User: The target is a hydrolase from Bacteroidota, and the sequence may cover only one domain of it. Target sequence: MILIGPKIDLTFTRSLFLSTLIQYNNQINNINMNVRFQWRFAPASDLFIVYTDNYYADLLRSKGSALVLKATYWLNL

Advisor: The site considered here lies mostly on β-strands, with a few loop residues at its edge. It mixes positive charge (Lys7, Arg36, Arg40, Lys70), polar asparagines and glutamines (Gln23, Asn32, Asn34, Gln38) and greasy or aromatic patches (Leu21, Phe17, Phe48, Trp74).

User: The binder is an antibody Fv, numbered sequentially along each chain. Starting heavy-chain and light-chain sequences: VH: QVQLVESGGGLVQPGGSLRLSCAASGLTVSDDDMNWVRQAPGKGLEWVSVIWVGGATQYADSVKGRFTISRHNSKNTLYLEMNSLRPEDTAVYYCARTPLESPTYMDVWGQGTTVTVSS VL: DIQLTQSPSSLSASVGDRVTITCQASQDIYDRLNWYQQKPGKAPKLLIYDATTLQTGVPSRFSASGSGTDFTFTISSLQPEDIATYYCQHINFFGDFTATFGGGTKVEIK

In silico complex, binder last:
Amino acid sequence: MILIGPKIDLTFTRSLFLSTLIQYNNQINNINMNVRFQWRFAPASDLFIVYTDNYYADLLRSKGSALVLKATYWLNL
Amino acid sequence: QVQLVESGGGLVQPGGSLRLSCAASGLTVSDDDMNWVRQAPGKGLEWVSVIWVGGATQYADSVKGRFTISRHNSKNTLYLEMNSLRPEDTAVYYCARTPLESPTYMDVWGQGTTVTVSS
Amino acid sequence: DIQLTQSPSSLSASVGDRVTITCQASQDIYDRLNWYQQKPGKAPKLLIYDATTLQTGVPSRFSASGSGTDFTFTISSLQPEDIATYYCQHINFFGDFTATFGGGTKVEIK
């Protein structure tokens, strides 16, 4: 099994991050792109955005993509 | 109720193979990052592998090339395929969820399945 | 690679005592350190995440502080049910997304 992938990580602040991983897997003929964004805008409160896409490695044609957005807000009552 | 249940552990000889399963209920294994963590007898916790939402994977150096993490979405099950097993792989194996919205911790754990690698 | 050094490796205390456990990271990990409790024969349980935040349902006698490289976990008044091994842990979100656990601290009642 061969897993090879460049990764780009950007730290804008201690609370704001972006990470991009592109991973090749030769066993399943796949290239995965995974983009993750995190913003901690308050204690225990986050905005996450995840984009992922998978491609056939030999054709560079998309198998399917997903965009996931999730936010949490913690209230100390 | 969110639950993870491991199975497939057992006794195997060095160089052997074993596949562990982690059945999920109350959560969907493809919607979050899923981990395997192990604990040798009398020792601490050791992270083994993760599969990310979307299918990217990472492995601890000690298992890279020998272990394969995967999942089957319609069965809602996480797998760990272990090949070329060594005595030092003897441990209780846990599956654990890292929630997508906060990928910095593991909040749901299974009860573990025991793997023994011995001649 | 990020290493977590946890101290002490074990301790004994009386019911009602304040217990303090420390975890030191080999490099700046911001607030990204978690604490887990593992009772004998059981799976680990998340108590505190992101250095200071209590997981839902965790008793208020548990607390933690720190950032950067130095982190502290405290049980303000030790109870019999707190007999367990406690682990600190970090997930390297912006590295290779690997996880590291501290060596653990076994807490016993005198």
């Amino acid at each position: 099994m061969i897993l090879i992938g460049p990764k780009i990580d950007l730290t804008f602040t201690r609370s704001l991050f972006l990470s991009t991983l592109i991973q090749y897997n030769n066993q399943i003929n796949n290239i995965n792109m995974n983009v993750r964004f995190q913003w901690r805008f308050a204690p225990a409160s986050d905005l996450f955005i995840v984009y992922t896409d998978n491609y056939y490695a030999d054709l560079l044609r998309s198998k399917g993509s997903a965009l996931v957005l999730k936010a949490t807000y913690w209230l100390n009552l | 109720q969110v639950q993870l249940v491991e199975s497939g552990g057992g006794l195997v000889q060095p160089g052997g193979s074993l596949r562990l399963s982690c059945a999920a209920s109350g959560l969907t294994v493809s919607d979050d990052d899923m981990n395997w963590v192990r604990q040798a007898p009398g020792k601490g916790l050791e992270w083994v592998s993760v599969i990310w939402v979307g299918g990217a994977t990472q492995y601890a150096d000690s298992v890279k090339g020998r272990f394969t993490i995967s999942r089957h979405n319609s069965k809602n099950t996480l797998y760990l395929e272990m090949n070329s097993l060594r005595p030092e792989d003897t441990a209780v194996y846990y599956c654990a969820r890292t929630p997508l919205e906060s990928p910095t911790y593991m909040d749901v754990w299974g009860q573990g399945t025991t793997v023994t690698v011995s001649s | 690679d990020i290493q977590l050094t946890q101290s002490p490796s074990s301790l004994s205390a009386s019911v009602g005592d304040r217990v303090t456990i420390t975890c030191q990271a080999s490099q700046d990990i911001y607030d990204r350190l978690n604490w887990y409790q593992q009772k004998p024969g059981k799976a680990p349980k998340l108590l505190i995440y992101d250095a200071t935040t209590l997981q839902t349902g965790v008793p208020s006698r548990f607390s933690a502080s720190g950032s950067g490289t130095d982190f502290t976990f405290t049980i303000s008044s030790l109870q019999p049910e707190d007999i367990a091994t406690y682990y600190c842990q970090h997930i390297n979100f912006f590295g290779d997304f690997t996880a590291t656990f501290g060596g653990g601290t076994k807490v016993e009642i005198k």

Advisor: Every structure and every binding outcome discussed here is a computer prediction; none has been measured. The starting parent has no reliable pose, so its contacts can't yet be stated. A swap replaces the parent only if the variant is predicted to bind better.

User: Begin with light-chain Asp31Ser, in CDR-L1. It trades an acid for a small polar residue, and what Asp31 touches is unknown. My supervisor asked me to check this: is this variant a better binder than the parent?

Advisor: No, they're predicted to be on par, so the parent stays. The variant has no reliable pose either, so no contact explains the tie. Losing the negative charge may simply matter little in this early design.

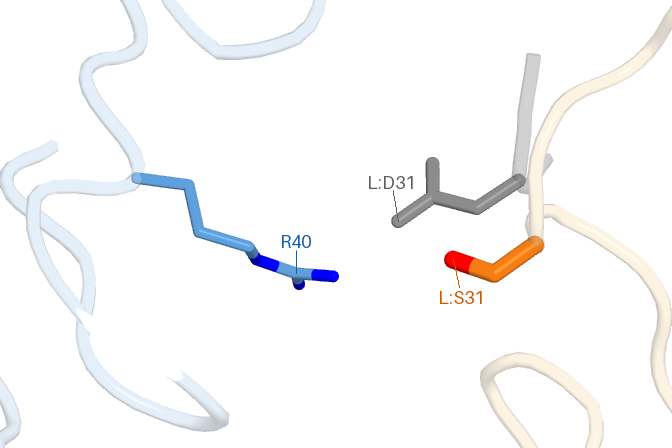
Light-chain Asp31Ser, with the old side chain in gray, the new one in orange and target residue Arg40 in blue. Only one of the repeated predictions is pictured each time, with dashes for its possible hydrogen bonds; only those that persist from model to model count as bonds in the text.

User: Next, two swaps together: heavy-chain Gly54Leu in CDR-H2 and light-chain Tyr30Phe in CDR-L1. The first adds a bulky side chain where there was none; the second removes a hydroxyl. Neither old residue has a known contact. Categorise the pair: affinity-enhancing, affinity-reducing or affinity-neutral.

Advisor: Affinity-reducing, by prediction, and the parent is kept. Again no pose is reliable enough to show why. Leucine's bulk at a glycine position is one plausible cause, but the pair doesn't separate the two swaps.

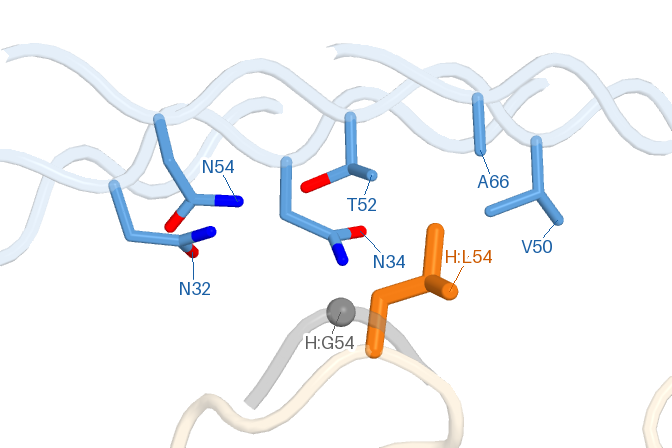
Heavy-chain Gly54Leu, drawn with target residues Asn32, Asn34, Val50, Thr52, Asn54 and Ala66.

User: Now three: heavy-chain Gly54Thr, heavy-chain Pro103Trp in CDR-H3 and light-chain Arg32Thr in CDR-L1. The old contacts are still unknown. Estimate whether this variant improves, impairs or maintains binding.

Advisor: It likely impairs binding, so the parent is unchanged. No reliable contacts appear. The set puts a branched side chain at 54, a large aromatic at 103 and removes a positive charge at 32; any of these could contribute, and none can be singled out.

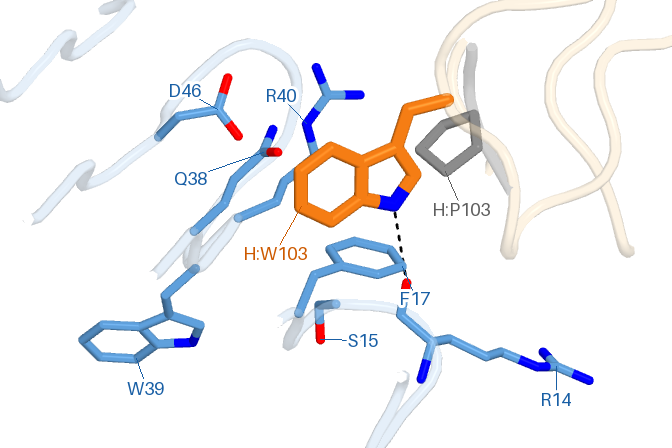
Heavy-chain Pro103Trp, with the old binder laid onto the new pose and target residues Arg14, Ser15, Phe17, Gln38, Trp39, Arg40 and Asp46 drawn.

User: Heavy-chain Gly54Ala is a gentler test, adding a single methyl group to a residue whose contacts are still unresolved. If it were adopted, would it be worth keeping for binding purposes?

Advisor: No, binding is predicted to decline with it, and the parent stays. This swap is alone, so the decline belongs to it. The pose remains unreliable, but the result suggests that position 54 has little tolerance for even a small side chain.

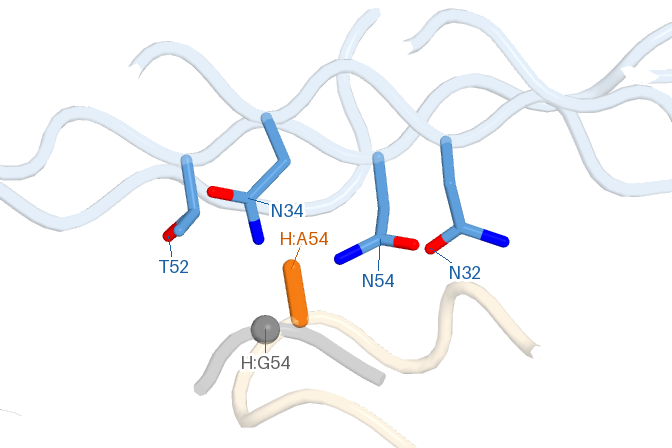
Heavy-chain Gly54Ala, drawn with target residues Asn32, Asn34, Thr52 and Asn54.

User: Light-chain Tyr49Lys is in the framework, beside CDR-L2. It exchanges an aromatic ring for a long, positively charged chain, and Tyr49 has no known contact. Does it undermine what the parent already does well against the target?

Advisor: No, it builds on it: the predicted gain is large, and this variant becomes the parent. A usable pose now appears, with Lys49 lying against target Trp74. A lysine's long chain and positive charge suit the face of an aromatic ring, which may be why it helps.

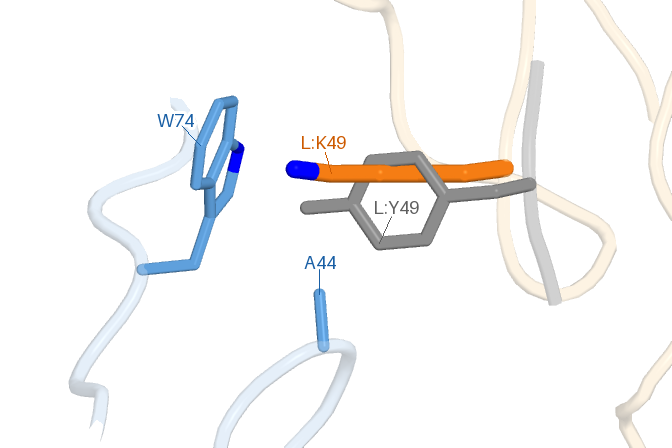
Light-chain Tyr49Lys, drawn with target residues Ala44 and Trp74.

User: With contacts now visible, the backbone of heavy-chain Gly54 hydrogen-bonds to target Asn32 and Asn54. Should Gly54Ser be considered a gain-of-binding variant?

Advisor: No, it is predicted to lose binding, and by a wide margin, so the Lys49 parent remains. The variant has no reliable pose, and neither hydrogen bond can be confirmed. Serine is small and polar, so its side chain probably intrudes where the glycine backbone sits close to the asparagines.

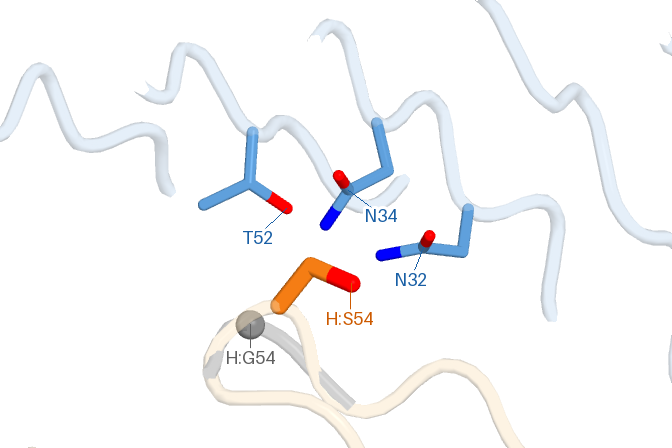
Heavy-chain Gly54Ser, laid onto the earlier design's pose, with target residues Asn32, Asn34 and Thr52 drawn.

User: Light-chain Asp50Tyr is in CDR-L2. Asp50 packs against target Arg40 and forms a salt bridge with it. My supervisor wants this one checked too: is the variant a better binder than the parent?

Advisor: No, it's predicted to be a poorer binder, and the parent stays. Tyr50 still packs against Arg40, but the salt bridge is gone, as is a hydrogen bond from heavy-chain Ser102 to the same arginine. An uncharged ring probably can't make up for an acid facing a positive residue.

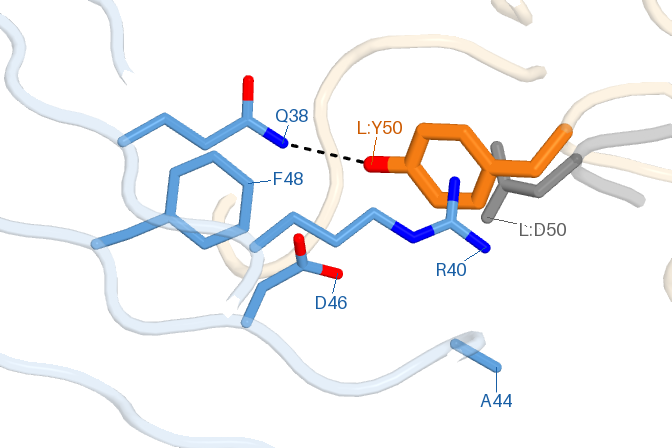
Light-chain Asp50Tyr, drawn with target residues Gln38, Arg40, Ala44, Asp46 and Phe48.

User: Two heavy-chain swaps: Thr57Leu in CDR-H2 and Glu101Tyr in CDR-H3. The Thr57 backbone hydrogen-bonds to target Gln23. Glu101 packs on Lys70 and Thr72 and has a salt bridge with Lys70. Categorise the pair: affinity-enhancing, affinity-reducing or affinity-neutral.

Advisor: Affinity-enhancing, by prediction, and the variant becomes the parent. Leu57 keeps the backbone bond and adds packing on target Leu3. Tyr101 gives up the salt bridge but still covers Lys70 and Thr72. Added greasy and aromatic surface may outweigh the lost charge pair, though the swaps aren't separated.

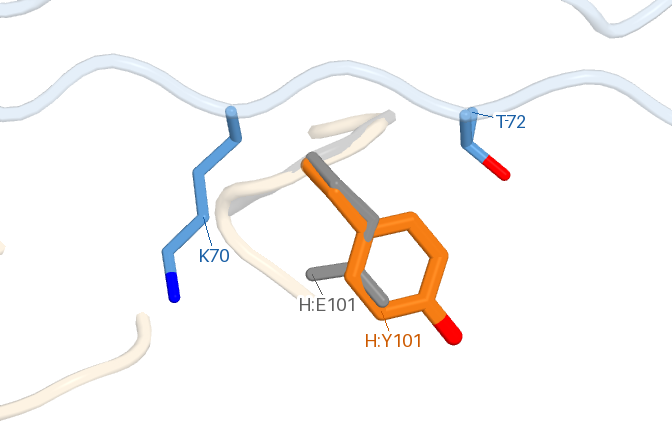
Heavy-chain Glu101Tyr, drawn with target residues Lys70 and Thr72.

User: Then light-chain Tyr30Ser in CDR-L1 with light-chain Phe97Leu in CDR-L3. Tyr30 packs on target Arg14 and Phe17, and Phe97 packs on Lys7. Estimate whether this variant improves, impairs or maintains binding.

Advisor: It likely impairs binding, and badly; the parent is kept. Leu97 still reaches Lys7, but Ser30 has no lasting contact, presumably because it is too small to replace the ring. Other contacts go too: heavy-chain Tyr101 with Lys70, heavy-chain Ser102 with Asp46, and the light-chain Asp28 salt bridge with Arg14. The two swaps can't be scored apart.

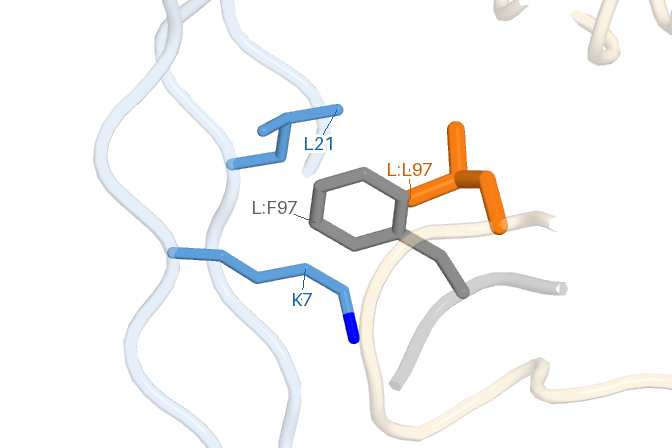
Light-chain Phe97Leu, drawn with target residues Lys7 and Leu21.

User: Heavy-chain Val53Ile, in CDR-H2, adds just one carbon. The Val53 backbone hydrogen-bonds to target Asn34. If this swap were adopted, would it be worth keeping for binding purposes?

Advisor: No, binding is predicted to decline sharply with it, and the parent stays. The bond to Asn34 survives, and light-chain Asp96 even gains a salt bridge with Lys7. However, light-chain Phe93 loses its backbone bond to Lys7 and its packing on Ser19, and Phe97 leaves Lys7. Perhaps the extra bulk shifts the binder slightly, but the contacts at position 53 itself don't explain the drop.

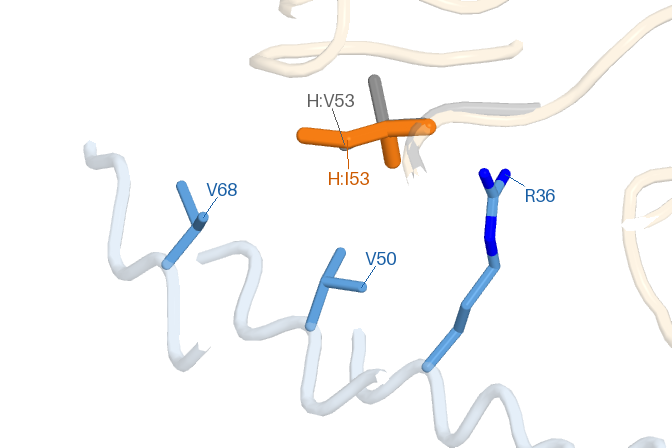
Heavy-chain Val53Ile, drawn with target residues Arg36, Val50 and Val68.

User: Three at once: heavy-chain Tyr59Phe, heavy-chain Pro103Phe and light-chain Phe94Asp. Tyr59 packs on target Met1 and Leu3, Pro103 on Phe48, and Phe94 on Asp9 and Phe17. Does this set undermine what the parent already does well?

Advisor: Yes, it is predicted to undermine it severely, so the parent is unchanged. Phe59 keeps its contacts and Phe103 adds Arg36, but Asp94 is left with only a marginal contact to Asp9. An acid near another acid, in place of a ring, is a likely weakness. Tyr101 also loses Lys70, Ser102 loses Asp46, and the Phe93 backbone loses Lys7. The blame can't be divided with certainty.

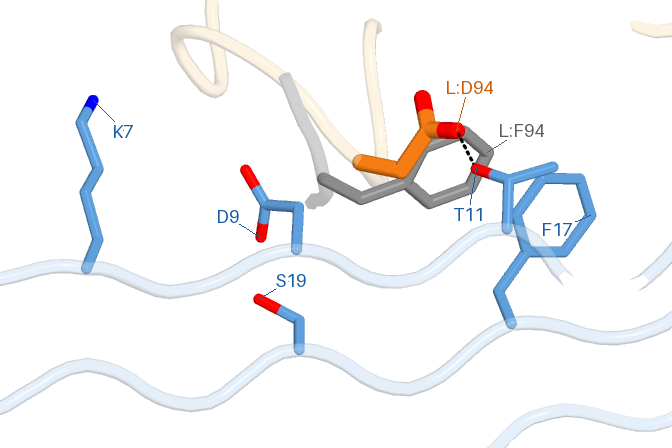
Light-chain Phe94Asp, drawn with target residues Lys7, Asp9, Thr11, Phe17 and Ser19.

User: Another light-chain trio: Asp28Leu, Arg32Lys and Phe93Leu. Asp28 has a salt bridge with target Arg14. Arg32 packs on Phe17 and hydrogen-bonds to Gln38, despite sitting near the like-charged Arg40. Phe93 packs on Ser19, Arg36, Gln38 and Phe48, and its backbone bonds to Lys7. Should this be considered a gain-of-binding variant?

Advisor: No, it is predicted to lose binding heavily, and the parent stays. No reliable pose survives, so none of those contacts can be confirmed. Leucine can't replace the charge of Asp28 or the aromatic ring of Phe93, which may account for part of the loss, but the shares are unknown.

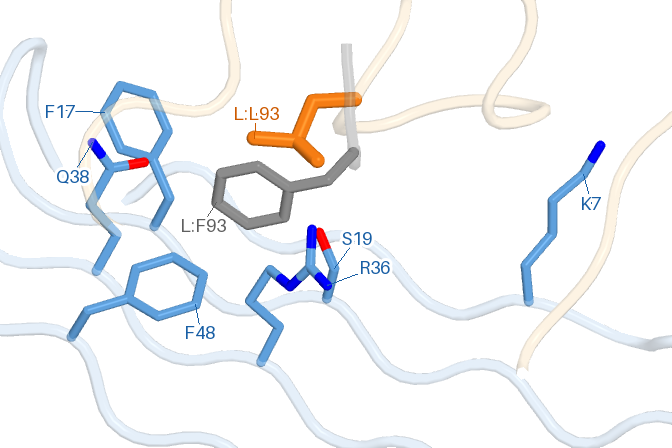
Light-chain Phe93Leu, drawn with target residues Lys7, Phe17, Ser19, Arg36, Gln38 and Phe48.

User: Next come heavy-chain Ala56Pro and Gln58Phe, both in CDR-H2, with light-chain Leu54Ile in CDR-L2. All three old residues make only glancing contact: Ala56 with target Leu21, Gln23, Asn32 and Asn34, Gln58 with Leu21 and Gln23, and Leu54 with Trp74. Back to my supervisor's question: is this variant a better binder than the parent?

Advisor: Yes, it's predicted to be the better binder, and it becomes the parent. Pro56 now packs firmly on Leu21, Asn32 and Asn34, and Phe58 on Leu21. Ile54 still only grazes Trp74, and light-chain Phe97 loses Lys7. Fuller nonpolar cover over Leu21 is the likeliest benefit, although the three swaps are not tested separately.

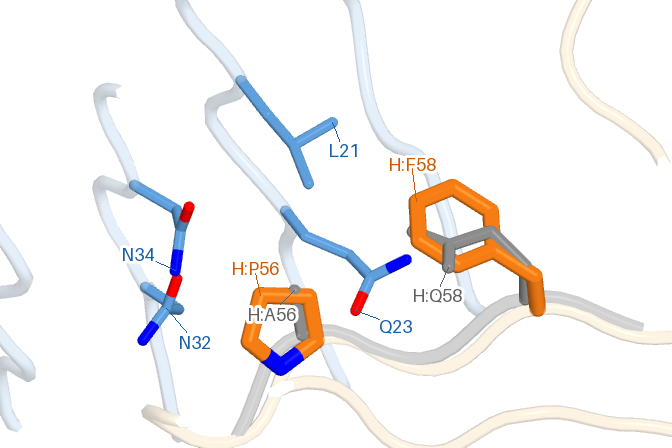
Heavy-chain Ala56Pro and Gln58Phe, drawn with target residues Leu21, Gln23, Asn32 and Asn34.

User: On that parent, take heavy-chain Trp52Glu, heavy-chain Tyr101Trp and light-chain Phe94Ile. Trp52 packs on target Leu21, Asn34 and Arg36, Tyr101 on Lys70 and Thr72, and Phe94 on Asp9 and Phe17. Categorise the set: affinity-enhancing, affinity-reducing or affinity-neutral.

Advisor: Affinity-reducing, by prediction, and strongly so; the parent is kept. The variant has no reliable pose. Putting a charged glutamate where a broad ring covers Leu21 is a plausible cause, but the other two swaps may matter as much.

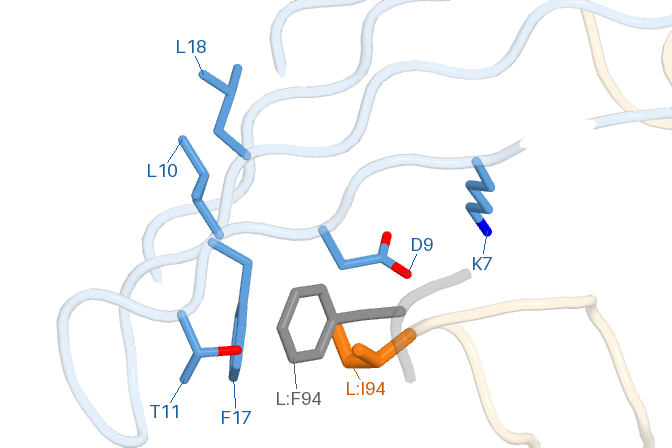
Light-chain Phe94Ile, drawn with target residues Lys7, Asp9, Leu10, Thr11, Phe17 and Leu18.

User: Light-chain Arg32Lys can now be judged by itself. Arg32 packs on target Phe17, hydrogen-bonds to Gln38 and sits near Arg40. Estimate whether it improves, impairs or maintains binding.

Advisor: It likely impairs binding, with a large predicted drop, so the parent stays. Yet Lys32 keeps both Phe17 and Gln38, and light-chain Phe94 gains Ser19. The listed contacts therefore don't explain the result. Arginine's broader charged group may simply fit better here than lysine's.

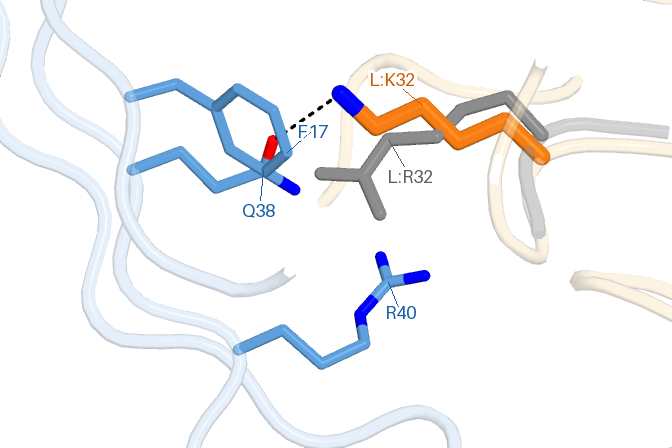
Light-chain Arg32Lys, drawn with target residues Phe17, Gln38 and Arg40.

User: And light-chain Arg32Lys combined with light-chain Asp50Tyr? Arg32 has the contacts just described, and Asp50 still packs on and pairs with target Arg40. If both were adopted, would they be worth keeping for binding purposes?

Advisor: No, binding is predicted to decline greatly with them, and the parent stands. Lys32 keeps Phe17 but loses Gln38, while Tyr50 packs on Arg40 without the salt bridge. Heavy-chain Leu100 and Tyr101 both leave Lys70, and Ser102 loses its bond to Arg40. Replacing the acid beside Arg40 probably contributes, in line with the poorer prediction for Asp50Tyr alone.

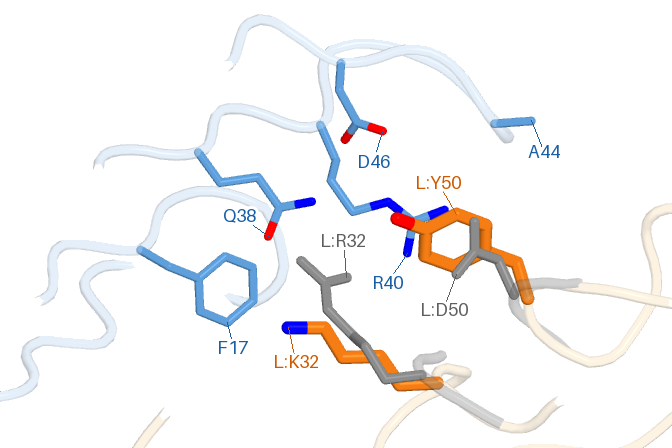
Light-chain Asp50Tyr and Arg32Lys, drawn with target residues Phe17, Gln38, Arg40, Ala44 and Asp46.

User: Which design finishes as the overall best?

Advisor: The variant that brought in Pro56, Phe58 and Ile54, on top of Lys49, Leu57 and Tyr101. It is predicted to bind far better than the starting design, and its modelled interface is moderately confident. Final heavy-chain and light-chain sequences: VH: QVQLVESGGGLVQPGGSLRLSCAASGLTVSDDDMNWVRQAPGKGLEWVSVIWVGGPLFYADSVKGRFTISRHNSKNTLYLEMNSLRPEDTAVYYCARTPLYSPTYMDVWGQGTTVTVSS VL: DIQLTQSPSSLSASVGDRVTITCQASQDIYDRLNWYQQKPGKAPKLLIKDATTIQTGVPSRFSASGSGTDFTFTISSLQPEDIATYYCQHINFFGDFTATFGGGTKVEIK

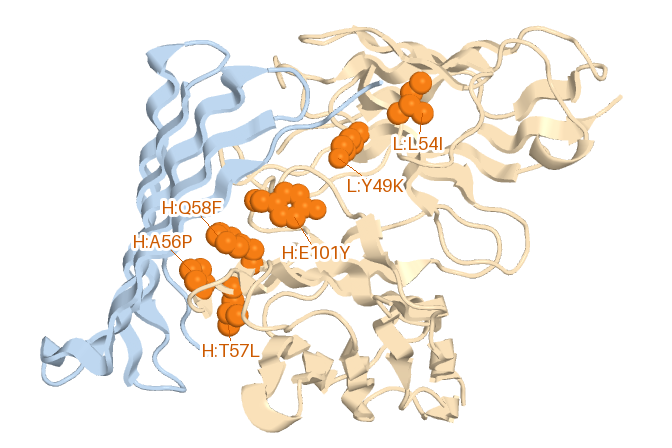
The whole final complex, with the target in pale blue, the binder in pale orange and the side chains that differ from the start as orange spheres.

User: So what does this target want from a binder?

Advisor: The predictions favor these choices.

In heavy-chain CDR-H2, keep Gly54: leucine, threonine, alanine and serine all come with predicted losses, and alanine and serine do so alone. Keep Val53 too, since one extra carbon is costly. Nonpolar or aromatic side chains at 52, 56 and 58 suit Leu21 and its neighbors, though the evidence there comes from combined swaps.

In CDR-H3, Tyr101 covers Lys70 and Thr72, while Ser102 bonds to Arg40 and Asp46. Larger aromatics at Pro103 appear only in losing combinations, so they are a doubtful choice.

In the light chain, place Lys49 against Trp74 and keep an acid at 50 for Arg40. Keep arginine at 32, even though its contacts don't fully show why. Aromatic residues at 30, 93 and 94 cover Phe17, Phe48 and nearby polar residues; their replacements all fall in losing combinations, so each one's own weight is uncertain.

Above all, avoid adding bulk at Gly54 or Val53, removing the acid that faces Arg40, or assuming that lysine can stand in for arginine at 32.